# Antibody design against an ArnR1-like winged helix-turn-helix domain

The target is an ArnR1-like winged helix-turn-helix domain-containing protein from Thermoprotei: MNPREKLLAMLKAMVDRLVSPSDVIASTGLPRYEVLAAFHVFEALGIVKRVYSRGNYRLYQLTEEGVKLLKALEKKGDIKIDVEEVSIEAQEGEATISVEA

The starting antibody Fv, with heavy (H:) and light (L:) chains each numbered sequentially: VH: QVQLQESGPGLVKPSETLSLTCTVSGYSSISFYSWGWIRQPPGKGLEWIGSILRDGKTYYNPSLKTRVTISVDTSKNQFSLKLSSVTAADTAVYYCARLLRHYKPSAGITTFILQIWGQGTMVTVSS VL: QSALTQPPSASGSPGQSVTISCTGTSSDIGKFDSVSWYQQHPGKAPKLMIYEVSIRNSGVPDRFSGSKSGNTASLTVSGLQAEDEADYYCSSTDSSRNIVFGGGTKLTVL

Here is the predicted structure of the unmutated complex.
Amino acid sequence: MNPREKLLAMLKAMVDRLVSPSDVIASTGLPRYEVLAAFHVFEALGIVKRVYSRGNYRLYQLTEEGVKLLKALEKKGDIKIDVEEVSIEAQEGEATISVEA
Amino acid sequence: QVQLQESGPGLVKPSETLSLTCTVSGYSSISFYSWGWIRQPPGKGLEWIGSILRDGKTYYNPSLKTRVTISVDTSKNQFSLKLSSVTAADTAVYYCARLLRHYKPSAGITTFILQIWGQGTMVTVSS
Amino acid sequence: QSALTQPPSASGSPGQSVTISCTGTSSDIGKFDSVSWYQQHPGKAPKLMIYEVSIRNSGVPDRFSGSKSGNTASLTVSGLQAEDEADYYCSSTDSSRNIVFGGGTKLTVL
Repeated sequence: MNPREKLLAMLKAMVDRLVSPSDVIASTGLPRYEVLAAFHVFEALGIVKRVYSRGNYRLYQLTEEGVKLLKALEKKGDIKIDVEEVSIEAQEGEATISVEA
Repeated sequence: QVQLQESGPGLVKPSETLSLTCTVSGYSSISFYSWGWIRQPPGKGLEWIGSILRDGKTYYNPSLKTRVTISVDTSKNQFSLKLSSVTAADTAVYYCARLLRHYKPSAGITTFILQIWGQGTMVTVSS
Repeated sequence: QSALTQPPSASGSPGQSVTISCTGTSSDIGKFDSVSWYQQHPGKAPKLMIYEVSIRNSGVPDRFSGSKSGNTASLTVSGLQAEDEADYYCSSTDSSRNIVFGGGTKLTVL
């Protein structure tokens, strides 16, 4: 499975579900370390939202941005990611990610 | 921000079919999600009517099963409820909702959570 | 009739704690370990407060908490405030994927 196929499989496993990383490992058959690392990236980019955490047990939901990424990955061709900063006067800037296919 | 809005006739005659539509905004496509209908007779509690999952599979309240159809129109970002052969007992506020699924491997079952609700629409069944 | 039993009413004074029970059978609450709680103000739609027994939904104050023991789930509202006056419904999923609600509890803030 190439990197794009792995990413697609993980996102599909989370659609419409409340999931742990262990649920995604079981659904995809992907190596544990790859799935755990991917969840760090997903959370940092707002692809998933953590809704529960106790010790090592964590539950997540796929965000609408995650659904947009899934839709883009299902299309053939390259994905273009645009990063936009939202600046608010006298406050730190915010960044948003737009996904186009 | 995701919003659900019920629409349809507020008055339906006995023996006719109640038909409601839920319009969903804030998602790029509703085909990625599961949906449900719930009703509440005036002054009474909540009653689940049925659900439609993202794969198209439907589940209906056994007490209503022979009279209920739920469907999705992804091109309009809408899903609908049809309840046939209505009586005064079907007078209620009708809510649409988005379902969230959680598979519990220890019990071998999927559970459902009604995470986002519409505002509700009153339907009266009267001559 | 609901398959989940709730008391029809509960009450408390501001700042106190109130617990609302939801009792089912081993085939719903006890077996599935999946209970949700919904708050409904008069004339408004229900709002998800707690799911999966004890997980607070986004934006829900931490004075709302959930627990389960055997076939009984509990919603506890601590530090009771006037806006907590509402109807509260518990819900679970049975083995046939039916969503089941309790009869509702009217919480009054005295």

All structures and outcomes here come from computation, and no affinity has been measured.

## CDR-H1 and CDR-H3

What does the replacement H:F32K do in CDR-H1? The mutant scores far below the baseline, which for now is the starting design. The phenylalanine lies against target V15, V67, L70 and K71, whereas the lysine mutant cannot be placed reliably on the target. A positive charge probably suits neither this largely hydrophobic patch nor the neighboring target lysine.

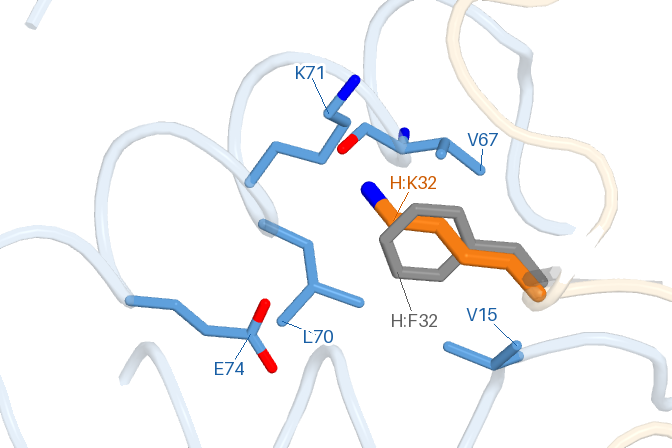
H:F32K laid onto the earlier design's pose near target V15, V67, L70, K71 and E74, with the old side chain gray, the new one orange and target residues blue. The close-ups each come from a single predicted structure, whose polar contacts are dashed; the text follows the consensus of the predictions, so the two can differ.

How does H:I113P fare in CDR-H3? Predicted binding is greatly reduced. The isoleucine only grazes target L18, so that contact hardly explains why the mutant has no dependable binding mode. Proline restricts the backbone and removes its amide hydrogen, which may disturb the shape of the loop.

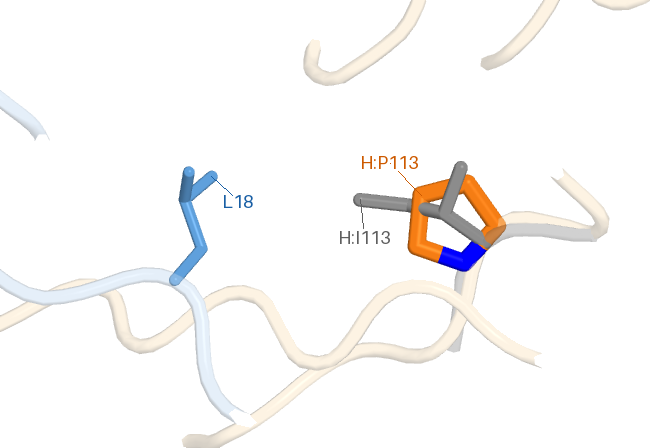
H:I113P laid onto the earlier design's pose beside target L18.

What happens when H:Y33F + H:S34R + H:R101D are made together? The combination is expected to hurt badly. In the baseline, H:Y33 hydrogen-bonds to target E64 and rests on V67, and H:S34 hydrogen-bonds to target D16. H:R101 forms a salt bridge with D16 and hydrogen bonds to the target backbone at V15, D16 and L18.

The mutant's placement is uncertain. Losing the tyrosine hydroxyl, enlarging the serine and bringing an acid up to D16 could each contribute, but their effects cannot be separated here.

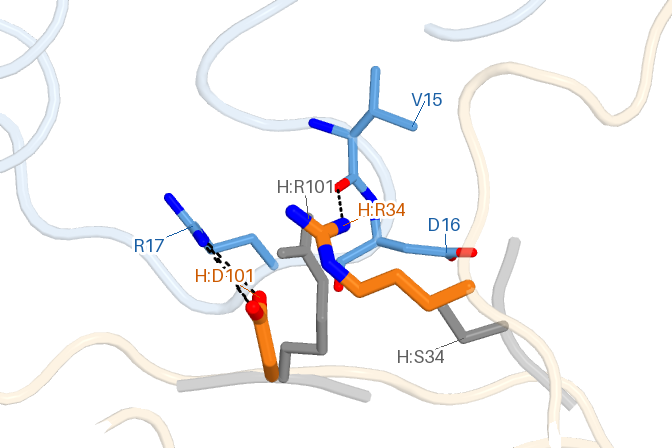
H:R101D and H:S34R with target V15, D16 and R17.

What about H:R101Y alone? It scores far below the baseline, and no reliable complex emerges. Tyrosine cannot form the salt bridge to target D16 or reproduce arginine's array of hydrogen-bond donors. Although H:R101 sits close to the like charge of target R17, its polar interactions appear to outweigh that cost.

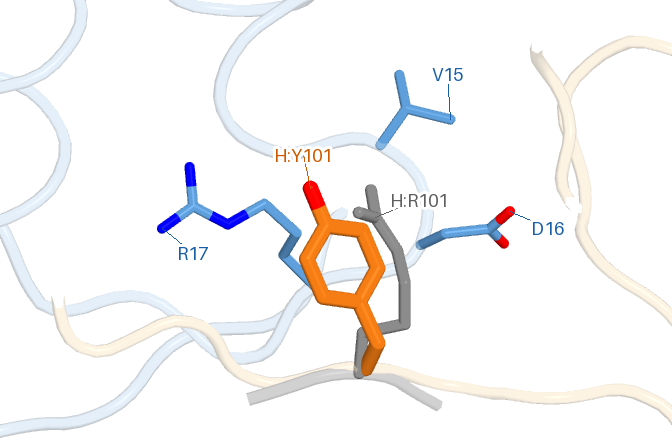
H:R101Y with target V15, D16 and R17.

## Around target V15, D16 and L18

Does H:R54Y, in CDR-H2, make a difference? Predicted binding is essentially unchanged, and the baseline stays. The arginine leans on target V15, while the tyrosine reaches both V15 and D16. In this setting the position seems to supply surface contact that either large side chain can provide.

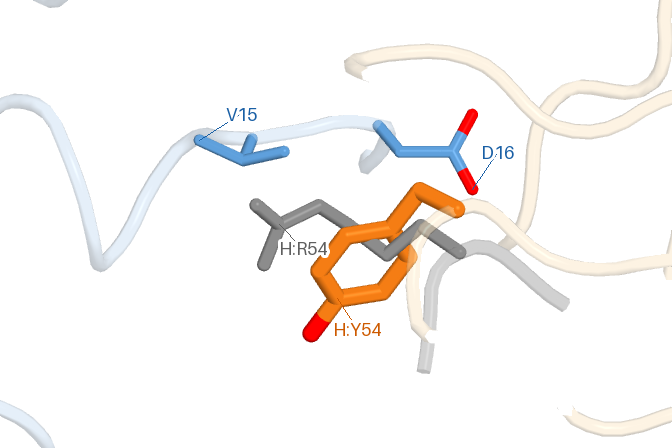
H:R54Y next to target V15 and D16.

What is the effect of H:H102I in CDR-H3? The mutant falls far below the baseline. The histidine sits against target L18, and with isoleucine the model finds no convincing arrangement of the complex. A hydrophobic residue might seem a natural partner for leucine, but the flat shape or polarity of the histidine ring may matter more.

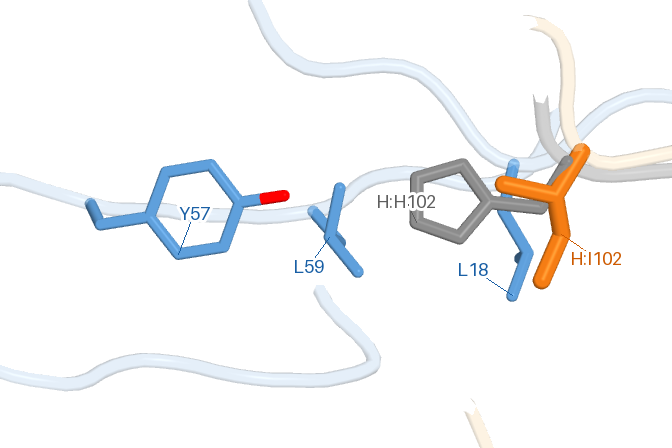
H:H102I with target L18, Y57 and L59.

How does CDR-H1 respond to H:S34Y? Predicted binding is sharply reduced. The serine hydrogen-bonds to target D16 through both its backbone and its side chain, while the mutant has no trustworthy placement. Tyrosine keeps a hydroxyl but carries it much farther out, so the likely trouble is bulk, as it may also have been with arginine here.

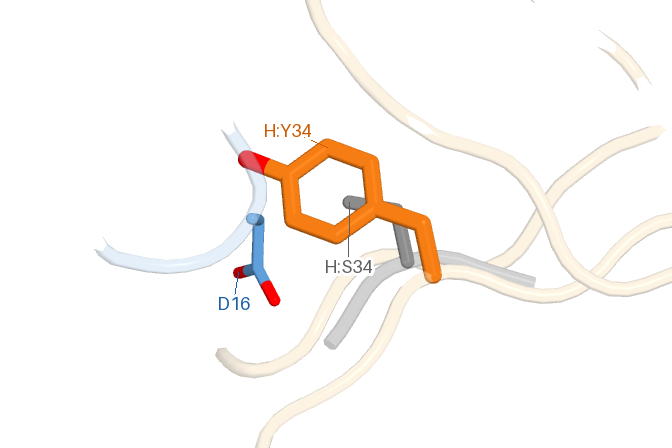
H:S34Y beside target D16.

And what does H:H102L do? This replacement is also expected to hurt severely. As with isoleucine, histidine's contact with target L18 gives way to a complex that cannot be modelled with confidence. Leucine branches farther from the backbone, so the shared result points to something both lack, perhaps the ring or its polar nitrogens.

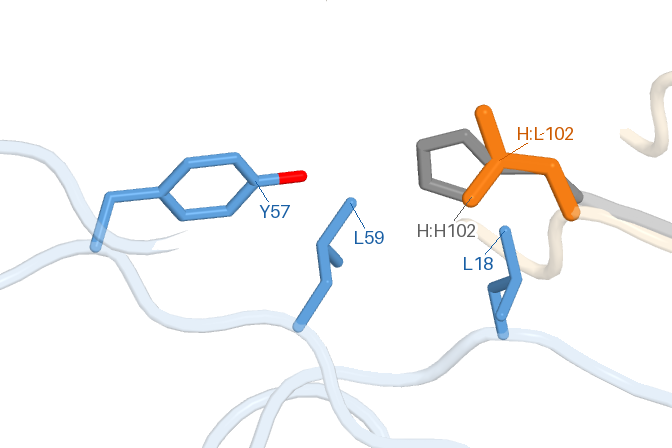
H:H102L with target L18, Y57 and L59.

What follows from H:L100R in the same loop? The mutant scores far below the baseline. The leucine nestles against target R17, L18 and Q61, and the arginine version yields no dependable fit. A longer, charged side chain would plausibly crowd this spot and be repelled by R17.

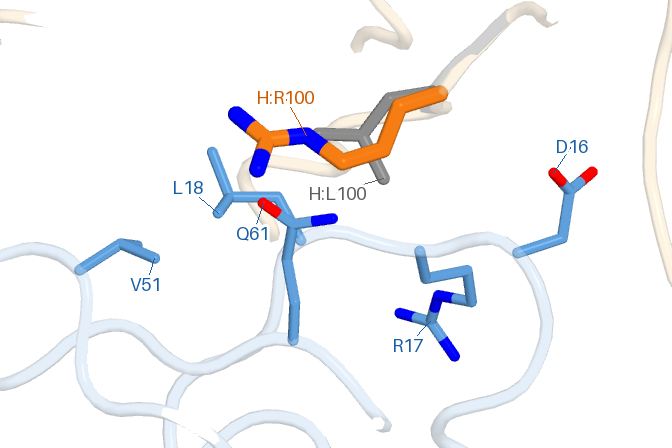
H:L100R laid onto the earlier design's pose among target D16, R17, L18, V51 and Q61.

## Heavy-chain loops and the light-chain framework

How does H:F32I compare with the baseline? Predicted binding is reduced. Isoleucine keeps the contact with target V15 but no longer reaches V67, L70 or K71. H:S28 and H:Y33 also lose their hydrogen bonds to target E64, although H:R54 gains one to the V15 backbone. Taken with the lysine result, this suggests that the patch needs the breadth of an aromatic ring as well as hydrophobicity.

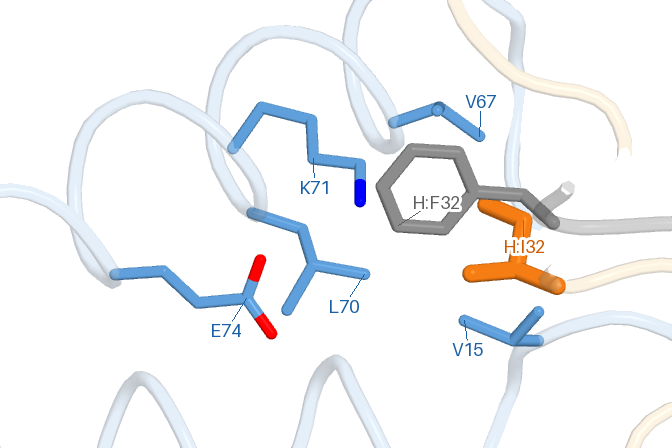
H:F32I with target V15, V67, L70, K71 and E74.

What comes of H:R98P, at the base of CDR-H3? It scores about level with the baseline and is not kept. The arginine has only a glancing contact with target Q61, and the proline an equally faint one with D16. Elsewhere, H:Y33 and H:L100 gain contact with target D16, and H:H102 with L59. Meanwhile H:S28 loses its hydrogen bonds to target E64 and H:F32 leaves V67, so gains and losses may roughly cancel.

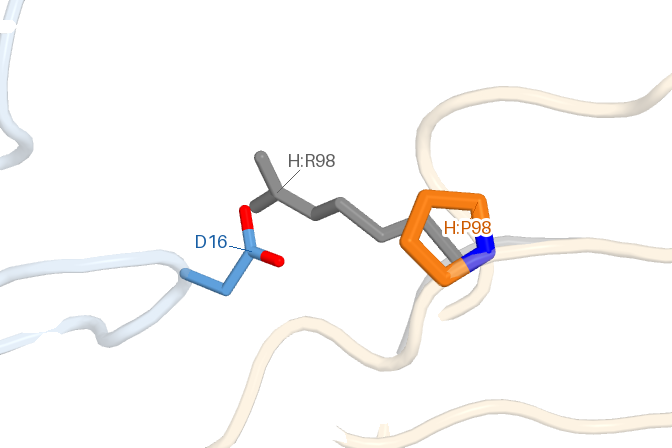
H:R98P near target D16, with the old binder laid onto the new pose.

Does the framework replacement L:Y51H matter? It is expected to hurt. The tyrosine lies against target L18, and the histidine mutant's position on the target is unresolved. The smaller, more polar ring probably covers the leucine less well, a reminder that framework residues can be part of an interface.

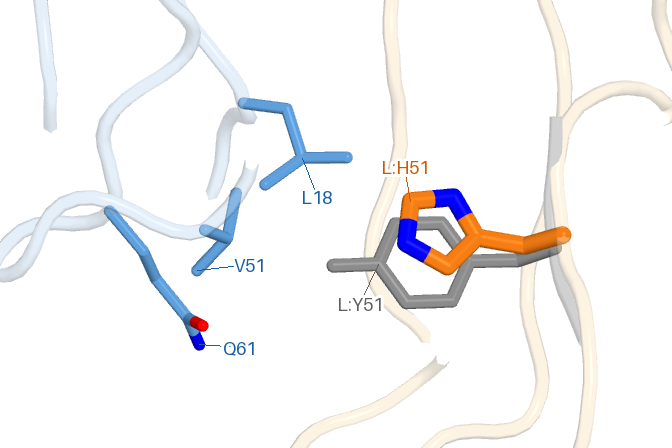
L:Y51H with target L18, V51 and Q61.

## CDR-H1 and the target helix from E64 to E74

What does H:S28E do? Predicted binding is greatly improved, and this mutant becomes the baseline. The serine's hydrogen bonds to target E64 disappear, and the glutamate merely brushes target K71. The gains come from its neighbors: H:Y27 now contacts target V67 and makes a backbone hydrogen bond to K71, while H:F32 extends to E74. H:Y33 loses its bond to E64, and H:R54 its contact with V15.

The likely explanation is that the loop settles differently along the helix, perhaps because the new acid disfavors E64 and is drawn toward K71. The glutamate's own contact is too slight to account for the change.

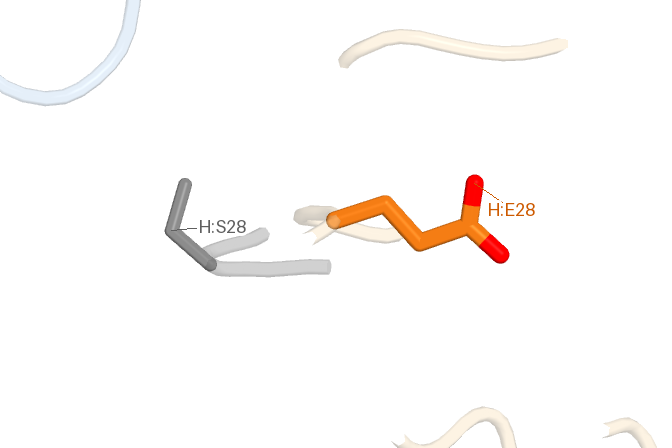
H:S28E with the old binder laid onto the new pose and no target residue close enough to be drawn.

How does H:F32K + H:Y33D + L:Y51N fare on this baseline? It scores far below it, with no credible placement. Before the change, H:F32 spans target V15, V67, L70, K71 and E74, and H:Y33 rests on V15 and D16. L:Y51 covers target L18 and hydrogen-bonds to Q61. All these rings give way to charged or polar groups, including an acid near D16. H:F32K was damaging alone in the starting design, but each replacement's share here is unknown.

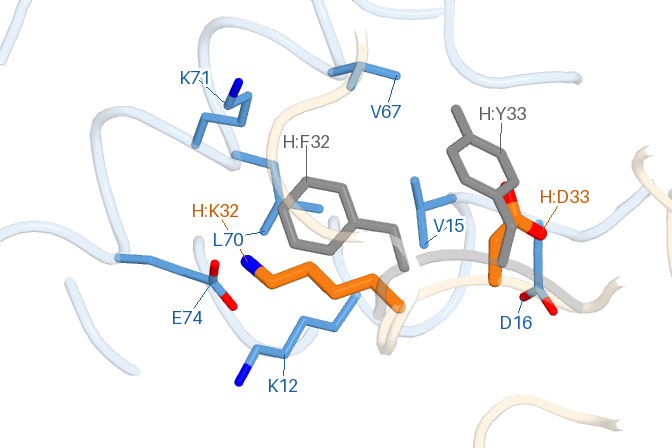
H:F32K and H:Y33D laid onto the earlier design's pose near target K12, V15, D16, V67, L70, K71 and E74.

What is the result of H:F32Y? The mutant scores above the baseline and takes its place, carrying H:S28E along. Tyrosine retains the ring's contacts with target V15, V67, L70, K71 and E74 and adds a hydrogen bond to E74. H:E28 also comes to rest on target V67. Unlike lysine or isoleucine, tyrosine seems to match both the broad hydrophobic patch and the acid at its rim.

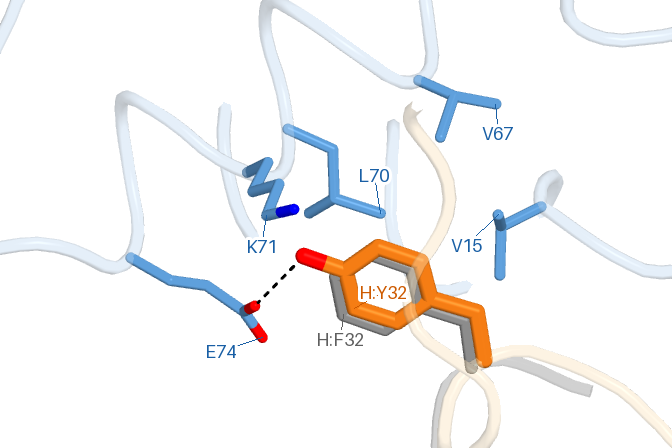
H:F32Y with target V15, V67, L70, K71 and E74.

Does H:E28D change anything? Predicted binding is about the same, so glutamate stays. The shorter aspartate only skims target V67, where glutamate makes fuller contact. That contact therefore seems to contribute little, and the negative charge common to both may matter more than length.

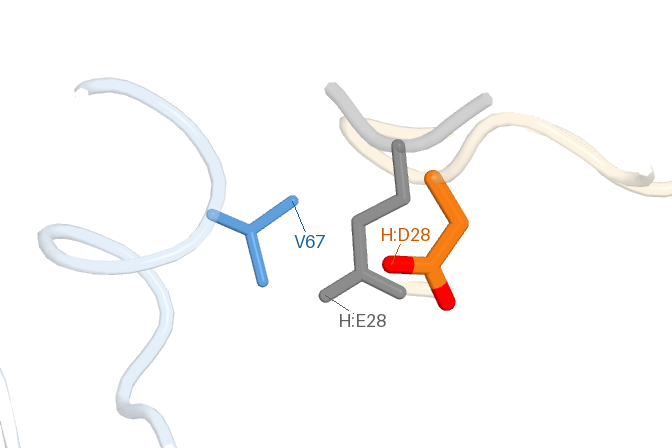
H:E28D beside target V67.

## Across the heavy- and light-chain loops

What do H:G56R + H:K104I + L:S34G, in CDR-H2, CDR-H3 and CDR-L1, do together? They are expected to help, and all are carried into the new baseline. None of these positions makes a lasting contact with the target before or after, and the only change noted elsewhere is that L:E52 leaves target L18. The contacts do not explain the gain, and no single replacement can be credited.

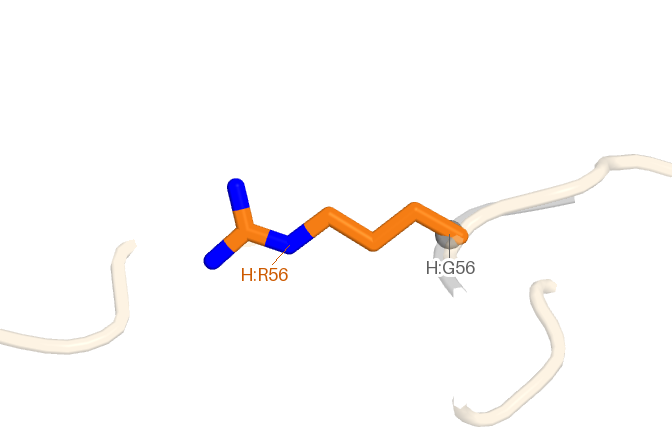
H:G56R, with no target residue close enough to be drawn.

How does H:Q115M fare in CDR-H3? It scores on a par with the baseline and is not adopted. Glutamine hydrogen-bonds to target Q61, whereas methionine makes only marginal contact with it. The bond appears dispensable, perhaps because water can satisfy these polar groups about as well.

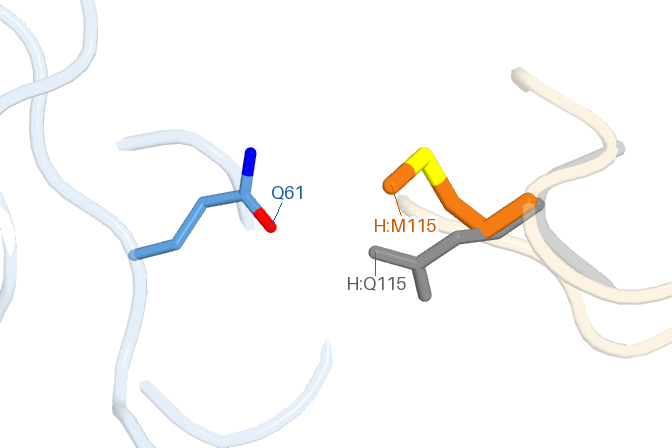
H:Q115M next to target Q61.

## The complex and the target's preferences

The best design carries H:S28E + H:F32Y + H:G56R + H:K104I + L:S34G. It scores far above the starting design, and its interface is predicted with confidence.

Its sequence is: VH: QVQLQESGPGLVKPSETLSLTCTVSGYESISYYSWGWIRQPPGKGLEWIGSILRDRKTYYNPSLKTRVTISVDTSKNQFSLKLSSVTAADTAVYYCARLLRHYIPSAGITTFILQIWGQGTMVTVSS VL: QSALTQPPSASGSPGQSVTISCTGTSSDIGKFDGVSWYQQHPGKAPKLMIYEVSIRNSGVPDRFSGSKSGNTASLTVSGLQAEDEADYYCSSTDSSRNIVFGGGTKLTVL

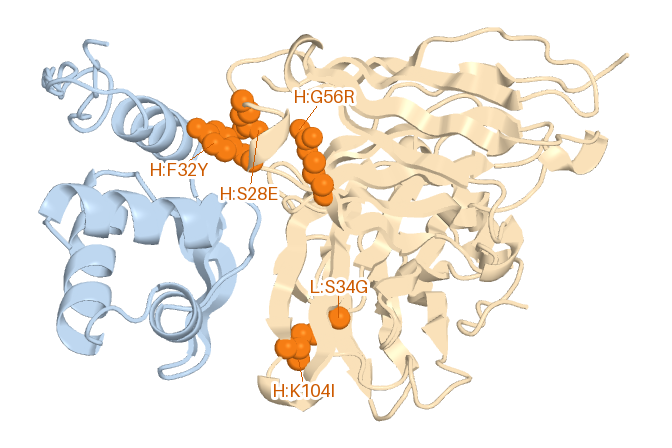
The whole final complex, with the target pale blue, the binder pale orange and side chains that differ from the start shown as orange spheres.

Along the target's helical face, the predictions favor an aromatic ring at H:32 covering V15, V67, L70 and K71, preferably tyrosine, whose hydroxyl reaches E74. They also favor an acid at H:28, with glutamate and aspartate about equal, while H:Y27 lies along target E64 and V67.

At the target loop from D16 to L18, they favor arginine at H:101 for its salt bridge to D16. Leucine at H:100, histidine at H:102 and tyrosine at L:51 surround target L18, and each scores above the alternatives tried. A small serine is preferred at H:34, at least in the starting arrangement. H:115 tolerates methionine, and H:54 tolerates tyrosine in the starting design, although its arginine forms a salt bridge with target D16 in the final model.

The predictions argue against lysine or isoleucine at H:32, arginine at H:100, bulk at H:34, aliphatic side chains at H:102, a smaller ring at L:51, proline at H:113 and giving up the arginine at H:101.